# Shaping a minibinder against a DUF4832 protein

The target was a DUF4832 domain-containing protein from Photobacterium kishitanii: MKVNSKFRQNSLITITSTWINDGVAPSYNNYPIVWRIVNNKHNVVAYFNTKNNITHWLPAQKSNHKAPIYTQKNSFILPKEIEPGEYTLEVGLVTPHTHNAVIFIAINNKNYNKWYSLIRFTIK

The starting design was a 63-residue minibinder: SINDALDDLPNSVKELRYDEDGTPYYRKRIPLPNGDIFIVDFYIDDDGEAVRLSLDFTARLRN

Predicted starting complex, target first:
Amino acid sequence: MKVNSKFRQNSLITITSTWINDGVAPSYNNYPIVWRIVNNKHNVVAYFNTKNNITHWLPAQKSNHKAPIYTQKNSFILPKEIEPGEYTLEVGLVTPHTHNAVIFIAINNKNYNKWYSLIRFTIK
Amino acid sequence: SINDALDDLPNSVKELRYDEDGTPYYRKRIPLPNGDIFIVDFYIDDDGEAVRLSLDFTARLRN
């Protein structure tokens, strides 16, 4: 998925994400959301951690009921020293205190070790 | 001069919008194959450069 937009260093990124547990059970453990920026060579140039707790994300109580929705908002600023070039914003649900993404997300996007690509953008 | 971020917006970006403070921004709606919509909002500074990006999307887990 590509958005043809160009940004400068220090741009603000705000993300409102809505999460739905379409499974049959909540997670036993917390896997916090982490946002990251990768360059066109798949090198990570920034990580942005969150404090969310997905153990609270309940599935539908019965097979024909709607699962609850969980919405959160995160903001971060692109690194000041980021080089001009092409970048991708990615999301992962990670083991706490790591950047090891471990949870499948059904957002129908390409993933790399459970890091899901959301948007491609250019820094000028 | 016209900012590269404006040049990257698709021709279908006709959704000039204003936030609660009256600040203008542009919205792009990206439909996903599962029927969800990925929303991207762009704010442009006085020099025409994109300075704020807002994303709004739904993610689904299969636990």
């Amino acid at each position: 998925m590509k958005v043809n937009s160009k940004f400068r260093q220090n741009s603000l990124i705000t993300i409102t994400s809505t999460w739905i547990n379409d499974g049959v059970a909540p997670s036993y453990n917390n896997y916090p959301i982490v946002w990251r920026i990768v360059n066109n060579k798949h090198n990570v140039v920034a990580y942005f951690n969150t404090k969310n707790n997905i153990t609270h994300w309940l599935p539908a109580q019965k097979s024909n009921h709607k699962a609850p929705i969980y919405t959160q908002k995160n903001s971060f600023i692109l690194p000041k020293e980021i080089e001009p070039g092409e970048y991708t914003l990615e999301v992962g649900l990670v083991t706490p205190h790591t950047h090891n993404a471990v949870i499948f997300i059904a957002i129908n996007n390409k993933n790399y070790n459970k890091w899901y690509s959301l948007i491609r953008f250019t820094i000028k | 001069s016209i900012n590269d971020a404006l040049d990257d917006l698709p021709n279908s970006v006709k959704e000039l919008r204003y936030d609660e403070d009256g600040t203008p921004y542009y919205r792009k709606r990206i439909p996903l194959p599962n029927g969800d919509i990925f929303i991207v909002d762009f704010y442009i500074d006085d020099d025409g450069e994109a300075v704020r990006l807002s994303l709004d999307f739904t993610a689904r887990l299969r636990n």

Every effect on binding described here, like every structure, was computed by a predictive model rather than measured.

The binder's fourth strand paired through backbone hydrogen bonds with the target from Leu12 to Asp22. Along it, binder Leu55, Phe57 and Leu61 met a hydrophobic surface that included target Ile15, Trp19, Trp35, Trp57, Leu118 and Ile119. Each variant was compared with the parent sequence, meaning the best design up to that point.

## The edges of the site

The first variant, D8Q, changed a binder loop aspartate that had no persistent contact with the target. The swap was predicted to be neutral and was not kept. Gln8 also made no lasting contact, so the charge there probably mattered little.

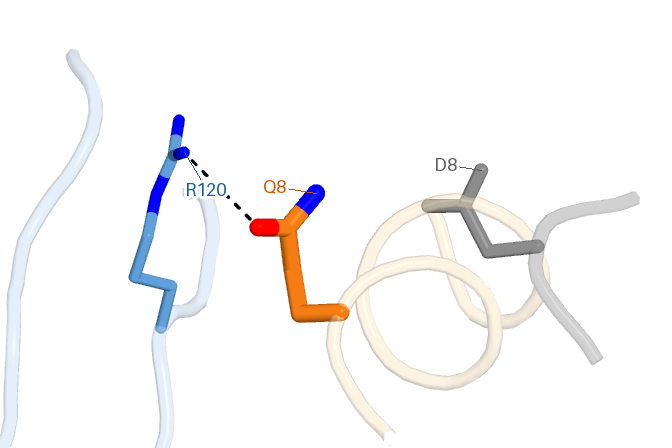
D8Q is shown with target Arg120, the old binder overlaid on the new pose, with the old side chain gray, the new one orange and the target blue. In every panel, a dashed line is a polar contact in that particular model; the description keeps to bonds found in a majority of the models.

A50R and R62S altered opposite ends of the pairing strand, where binder Ala50 had touched target Phe7 and binder Arg62 had touched target Ala106. Predicted affinity fell sharply. The binder could no longer be placed reliably, leaving no contacts to show which swap was responsible.

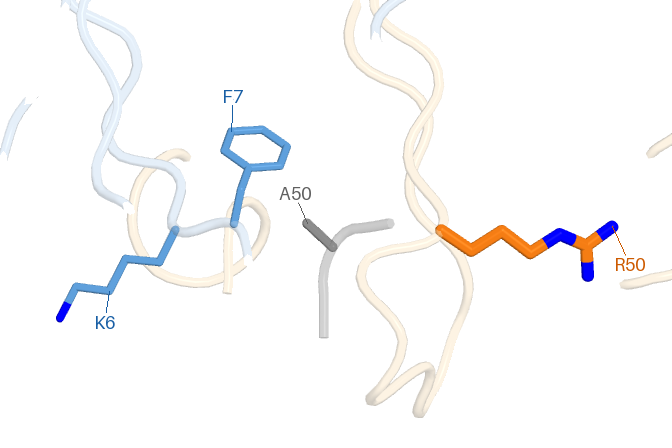
A50R is shown with target Lys6 and Phe7, the variant overlaid on the earlier design's pose.

A50R was next combined with R52I, which replaced a binder arginine lying against target Leu12. This variant ranked higher and became the parent sequence. Binder Arg50 hydrogen-bonded to target Val3 and Ser5 and paired its backbone with target Asn4 and Lys6. Binder Ile52 rested against target Ser5 and Phe7 and also bonded to the Lys6 backbone.

Nearby, binder Val51 lost its backbone bond to target Leu12, and binder Asp45 moved its salt bridge from target Arg8 to Lys6. New strand pairing with the target's N-terminal segment probably explained the gain, though neither swap could be credited alone.

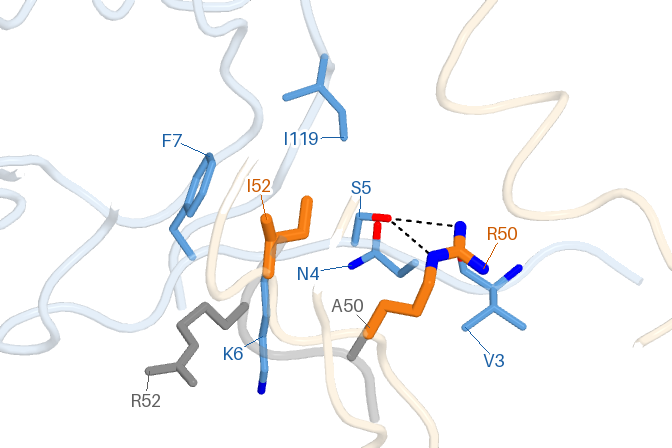
A50R and R52I are shown with target Val3 through Phe7 and Ile119, the old binder overlaid on the new pose.

## The hydrophobic surface and the flanking helix

P33E replaced a binder loop proline that touched target Asn108, while L61N replaced a leucine nestled against target Trp19 and Trp57. The modelled interaction got much weaker, and no dependable arrangement emerged. A short polar amide was probably a poor substitute for leucine beside tryptophan rings, although losing the proline may also have loosened its loop.

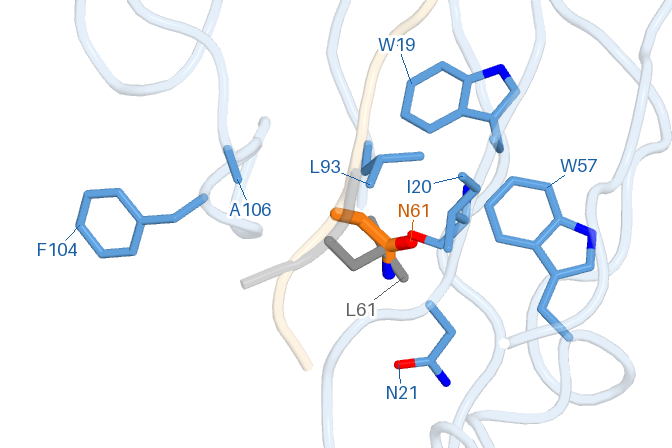
L61N is shown with target residues including Trp19, Trp57 and Leu93.

In the variant with N3L and L55I, the binder's helix lost Asn3, which had hydrogen-bonded to the backbone of target Arg120, and its strand lost Leu55, which had touched target Ile119. The pair was predicted to be deleterious. Binder Leu3 contacted target Ile119 and Arg120, while binder Ile55 kept the strand pairing and also reached target Ile15. The added nonpolar contact apparently did not repay the hydrogen bonds lost from binder Asn3, Asp7 and Glu49.

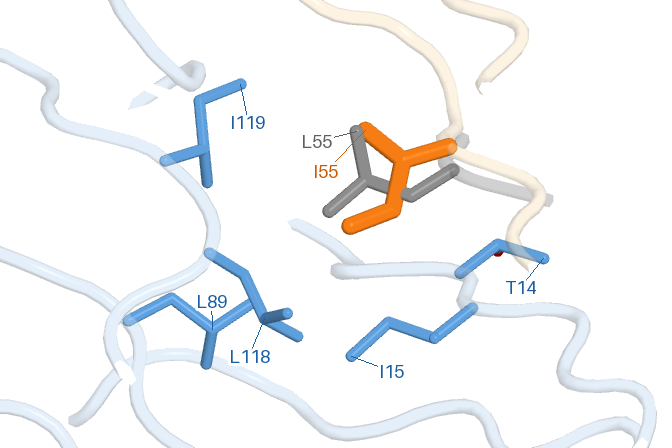
L55I is shown with target residues including Thr14, Ile15 and Ile119.

F57K and R60I came next. Binder Phe57 had lain against target Ile15, Ser17, Trp35 and Leu118, and binder Arg60 had formed a salt bridge with target Asp22. The variant ranked far lower, with its position on the target uncertain. Putting a charge into a largely hydrophobic site and removing a salt bridge could both have contributed.

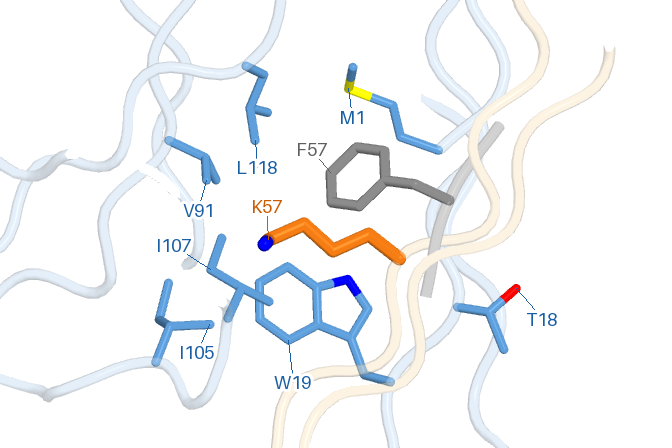
F57K is shown with target residues including Trp19, Ile107 and Leu118.

I2L and N3I both changed the binder's helix, where Ile2 had touched target Ile119 and Asn3 had bonded to target Arg120. This design was predicted to bind more weakly. Binder Leu2 shifted to target Asn109 and Leu118, and binder Ile3 stayed against Arg120 without the hydrogen bond. Either the shift or the missing bond may have left the helix less well anchored.

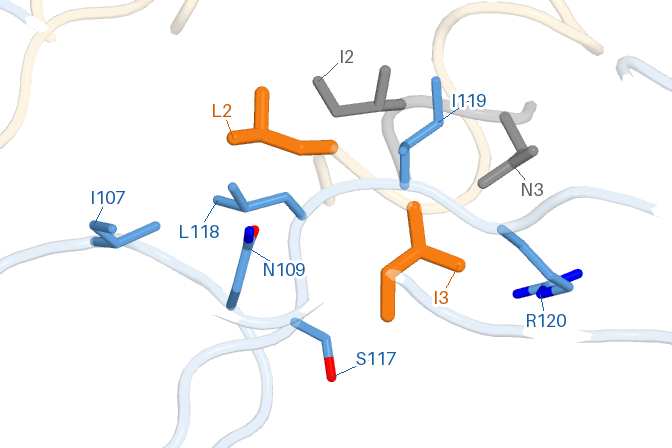
N3I and I2L are shown with target residues including Asn109, Leu118, Ile119 and Arg120, the old binder overlaid on the new pose.

Another variant joined I2L to L61Q, altering the binder's contacts with target Ile119 and with target Trp19 and Trp57, respectively. Predicted affinity dropped steeply, and the model found no convincing placement. Glutamine is longer than asparagine but also polar, so the result again suggested a need for a nonpolar residue at binder position 61.

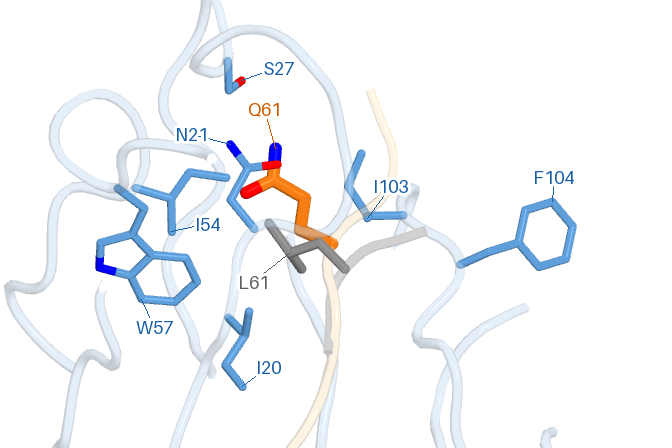
L61Q is shown with target residues including Asn21, Trp57 and Ile103.

## The two ends of the pairing strand

G48F put an aromatic ring on a binder glycine that had only grazed target Val3. This single swap was predicted to be strongly deleterious, and the complex was too uncertain to interpret. Glycine fits tight spaces and adopts backbone angles that other residues resist, so phenylalanine may have distorted the start of the strand.

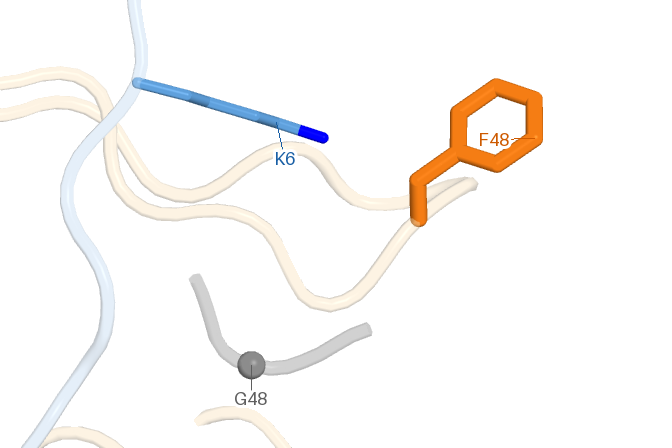
G48F is shown with target Lys6, the variant overlaid on the earlier design's pose.

I2L was then paired with R60W. Binder Ile2 had touched target Ile119, and binder Arg60 had lain along target Ile20 while pairing its charge with Asp22. The variant ranked lower. Binder Trp60 retained those neighbours and a backbone bond to target Ala106, but could not form the salt bridge. Binder Leu2 only skimmed target Leu118, and binder Leu61 lost contact with target Trp19, so several losses may have added up.

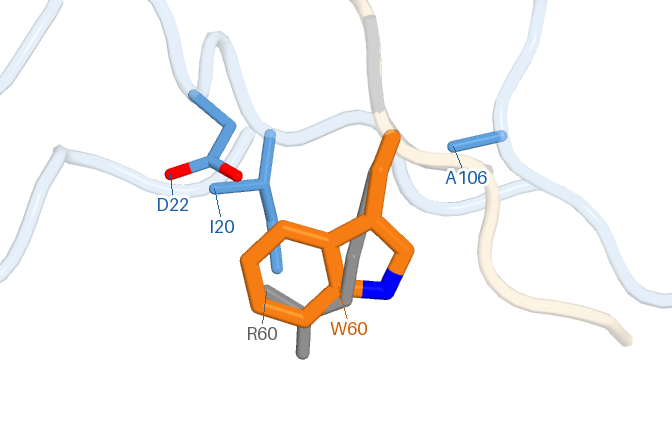
R60W is shown with target Ile20, Asp22 and Ala106.

E49D shortened a binder glutamate that had hydrogen-bonded to target Asn4 and formed salt bridges with target Lys6 and Lys124. Alongside it, L61I reshaped the side chain facing target Trp19 and Trp57. Predicted affinity rose, and both swaps entered the parent sequence.

Binder Asp49 kept the salt bridges, while binder Ile61 still met the tryptophans and also reached target Asn21 and Ile103. Binder Ile52 gained a backbone bond to target Arg8. Changing shape while preserving chemistry plausibly improved the fit, though each swap's share was unresolved.

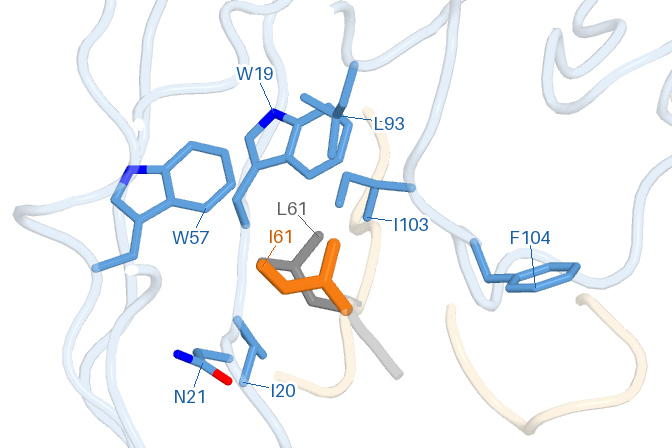
L61I is shown with target residues including Trp19, Asn21, Trp57 and Ile103.

## The middle of the pairing strand

S54N replaced a binder serine resting against target Thr14. The modelled interaction got stronger, and this variant became the parent sequence. Binder Asn54 made only glancing contact with target Thr14, Ile15 and Thr16, while the distant binder Asn63 gained a hydrogen bond to the backbone of target Pro26. The local contacts did not explain the gain.

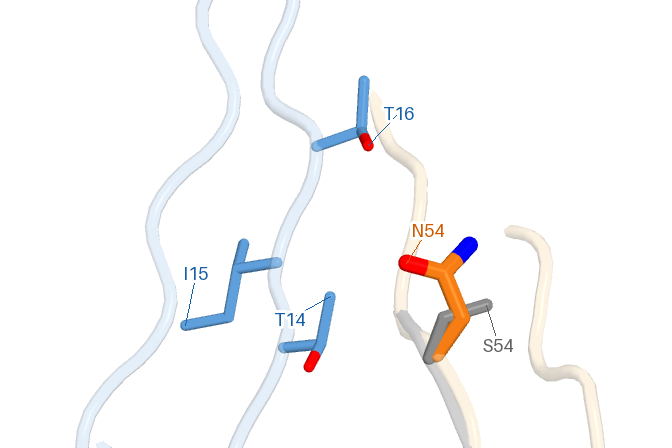
S54N is shown with target Thr14, Ile15 and Thr16.

L32F and L55Q changed two binder leucines. Leu32 had brushed target Ile107, and Leu55 had touched target Ile119 while pairing with the backbone of target Thr14 and Thr16. The design was predicted to bind much more weakly. Binder Phe32 met target Asn108, and binder Gln55 remained beside Ile119 but lost its backbone bonds. A polar group on the hydrophobic face may have disrupted the pairing, although L32F could have contributed.

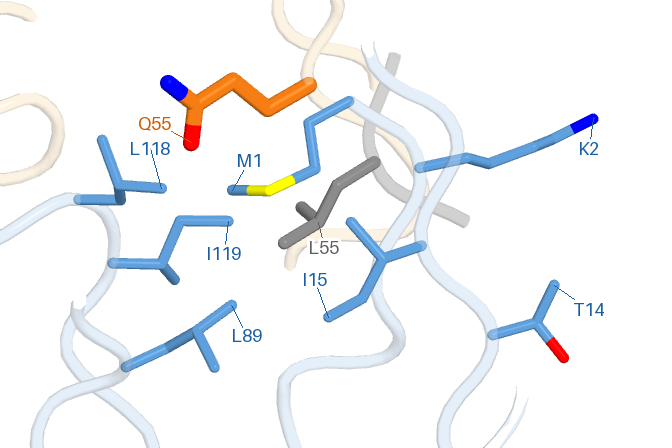
L55Q is shown with target residues including Thr14, Ile15 and Ile119.

D45L and F57G replaced the binder's Asp45, a salt-bridge partner of target Lys6, and its Phe57, seated against target Ile15, Ser17, Trp35 and Leu118. The variant ranked far lower and had no trustworthy binding geometry. Glycine would leave that surface uncovered and tends to destabilize strands, which probably compounded the loss of the charge pair.

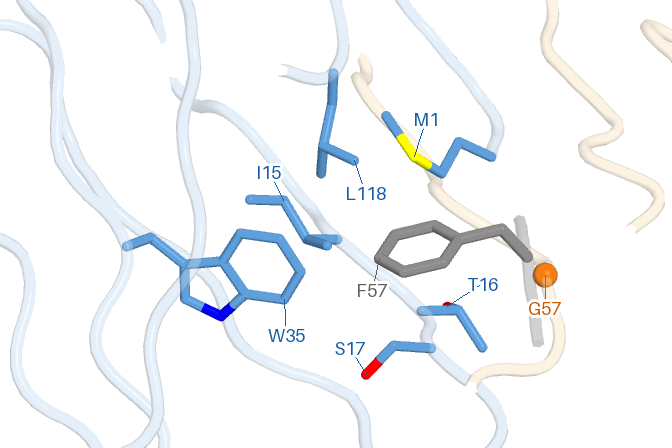
F57G is shown with target residues including Ile15, Ser17, Trp35 and Leu118.

## Around the target's N-terminal segment

N3A removed the binder amide that bonded to target Arg120, and D49E lengthened the acid paired with target Lys6 and Lys124. Predicted affinity fell. Binder Ala3 touched target Ile119 and Arg120 without a hydrogen bond, and binder Glu49 kept only the Lys6 salt bridge. A new bridge from binder Asp4 to target Arg120 apparently did not compensate. Glutamate had reached both lysines in an earlier parent sequence, so its length alone was an unlikely explanation.

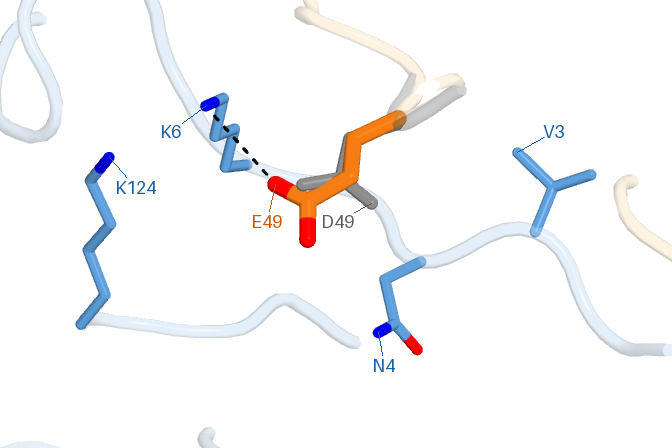
D49E is shown with target Val3, Asn4, Lys6 and Lys124.

D7E was combined with N54S. Binder Asp7 had touched target Met1 and Lys2 and bonded to the backbone of target Val3, while binder Asn54 had lightly contacted target Thr14 through Thr16. The modelled interaction weakened. Binder Glu7 traded the Val3 bond for a salt bridge with target Arg120, and binder Ser54 returned to target Thr14. Undoing a favourable swap probably contributed, leaving the effect of D7E unclear.

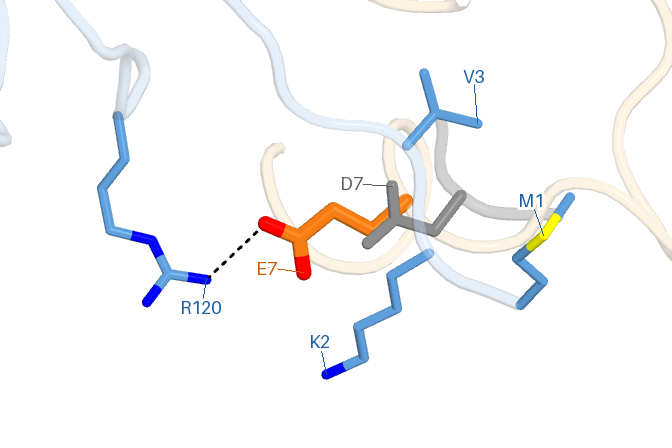
D7E is shown with target Met1, Lys2, Val3 and Arg120.

## The interface as a whole

The best design carried E49D, A50R, R52I, S54N and L61I, and ranked far higher than the start, with a confidently predicted interface: SINDALDDLPNSVKELRYDEDGTPYYRKRIPLPNGDIFIVDFYIDDDGDRVILNLDFTARIRN

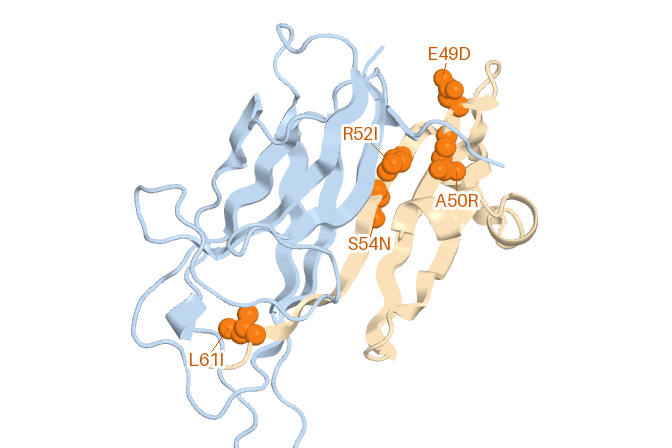
The final complex is shown with the target pale blue, the binder pale orange and the side chains that differ from the start as orange spheres.

The predictions favoured a binder strand paired with both the target's N-terminal segment and its Thr14 to Asp22 stretch. Binder Arg50 and Ile52 together supported the first pairing. The second carried nonpolar binder side chains: Leu55 against target Ile119, aromatic Phe57 against target Trp35 and Leu118, and Ile61 against target Trp19 and Trp57.

Around that core, the favoured design set binder Asp49 against target Lys6 and Lys124, and binder Arg60 against target Asp22. Short polar side chains on binder Asn3 and Asp7 bonded to the target backbone, and asparagine was preferred to serine at binder position 54.

The predictions argued against a bulky replacement for binder Gly48. On the evidence of paired swaps, they also disfavoured polar residues at binder positions 55 and 61, removing the Phe57 ring, and trading the polar bonds of binder Asn3 or Arg60 for hydrophobic contact.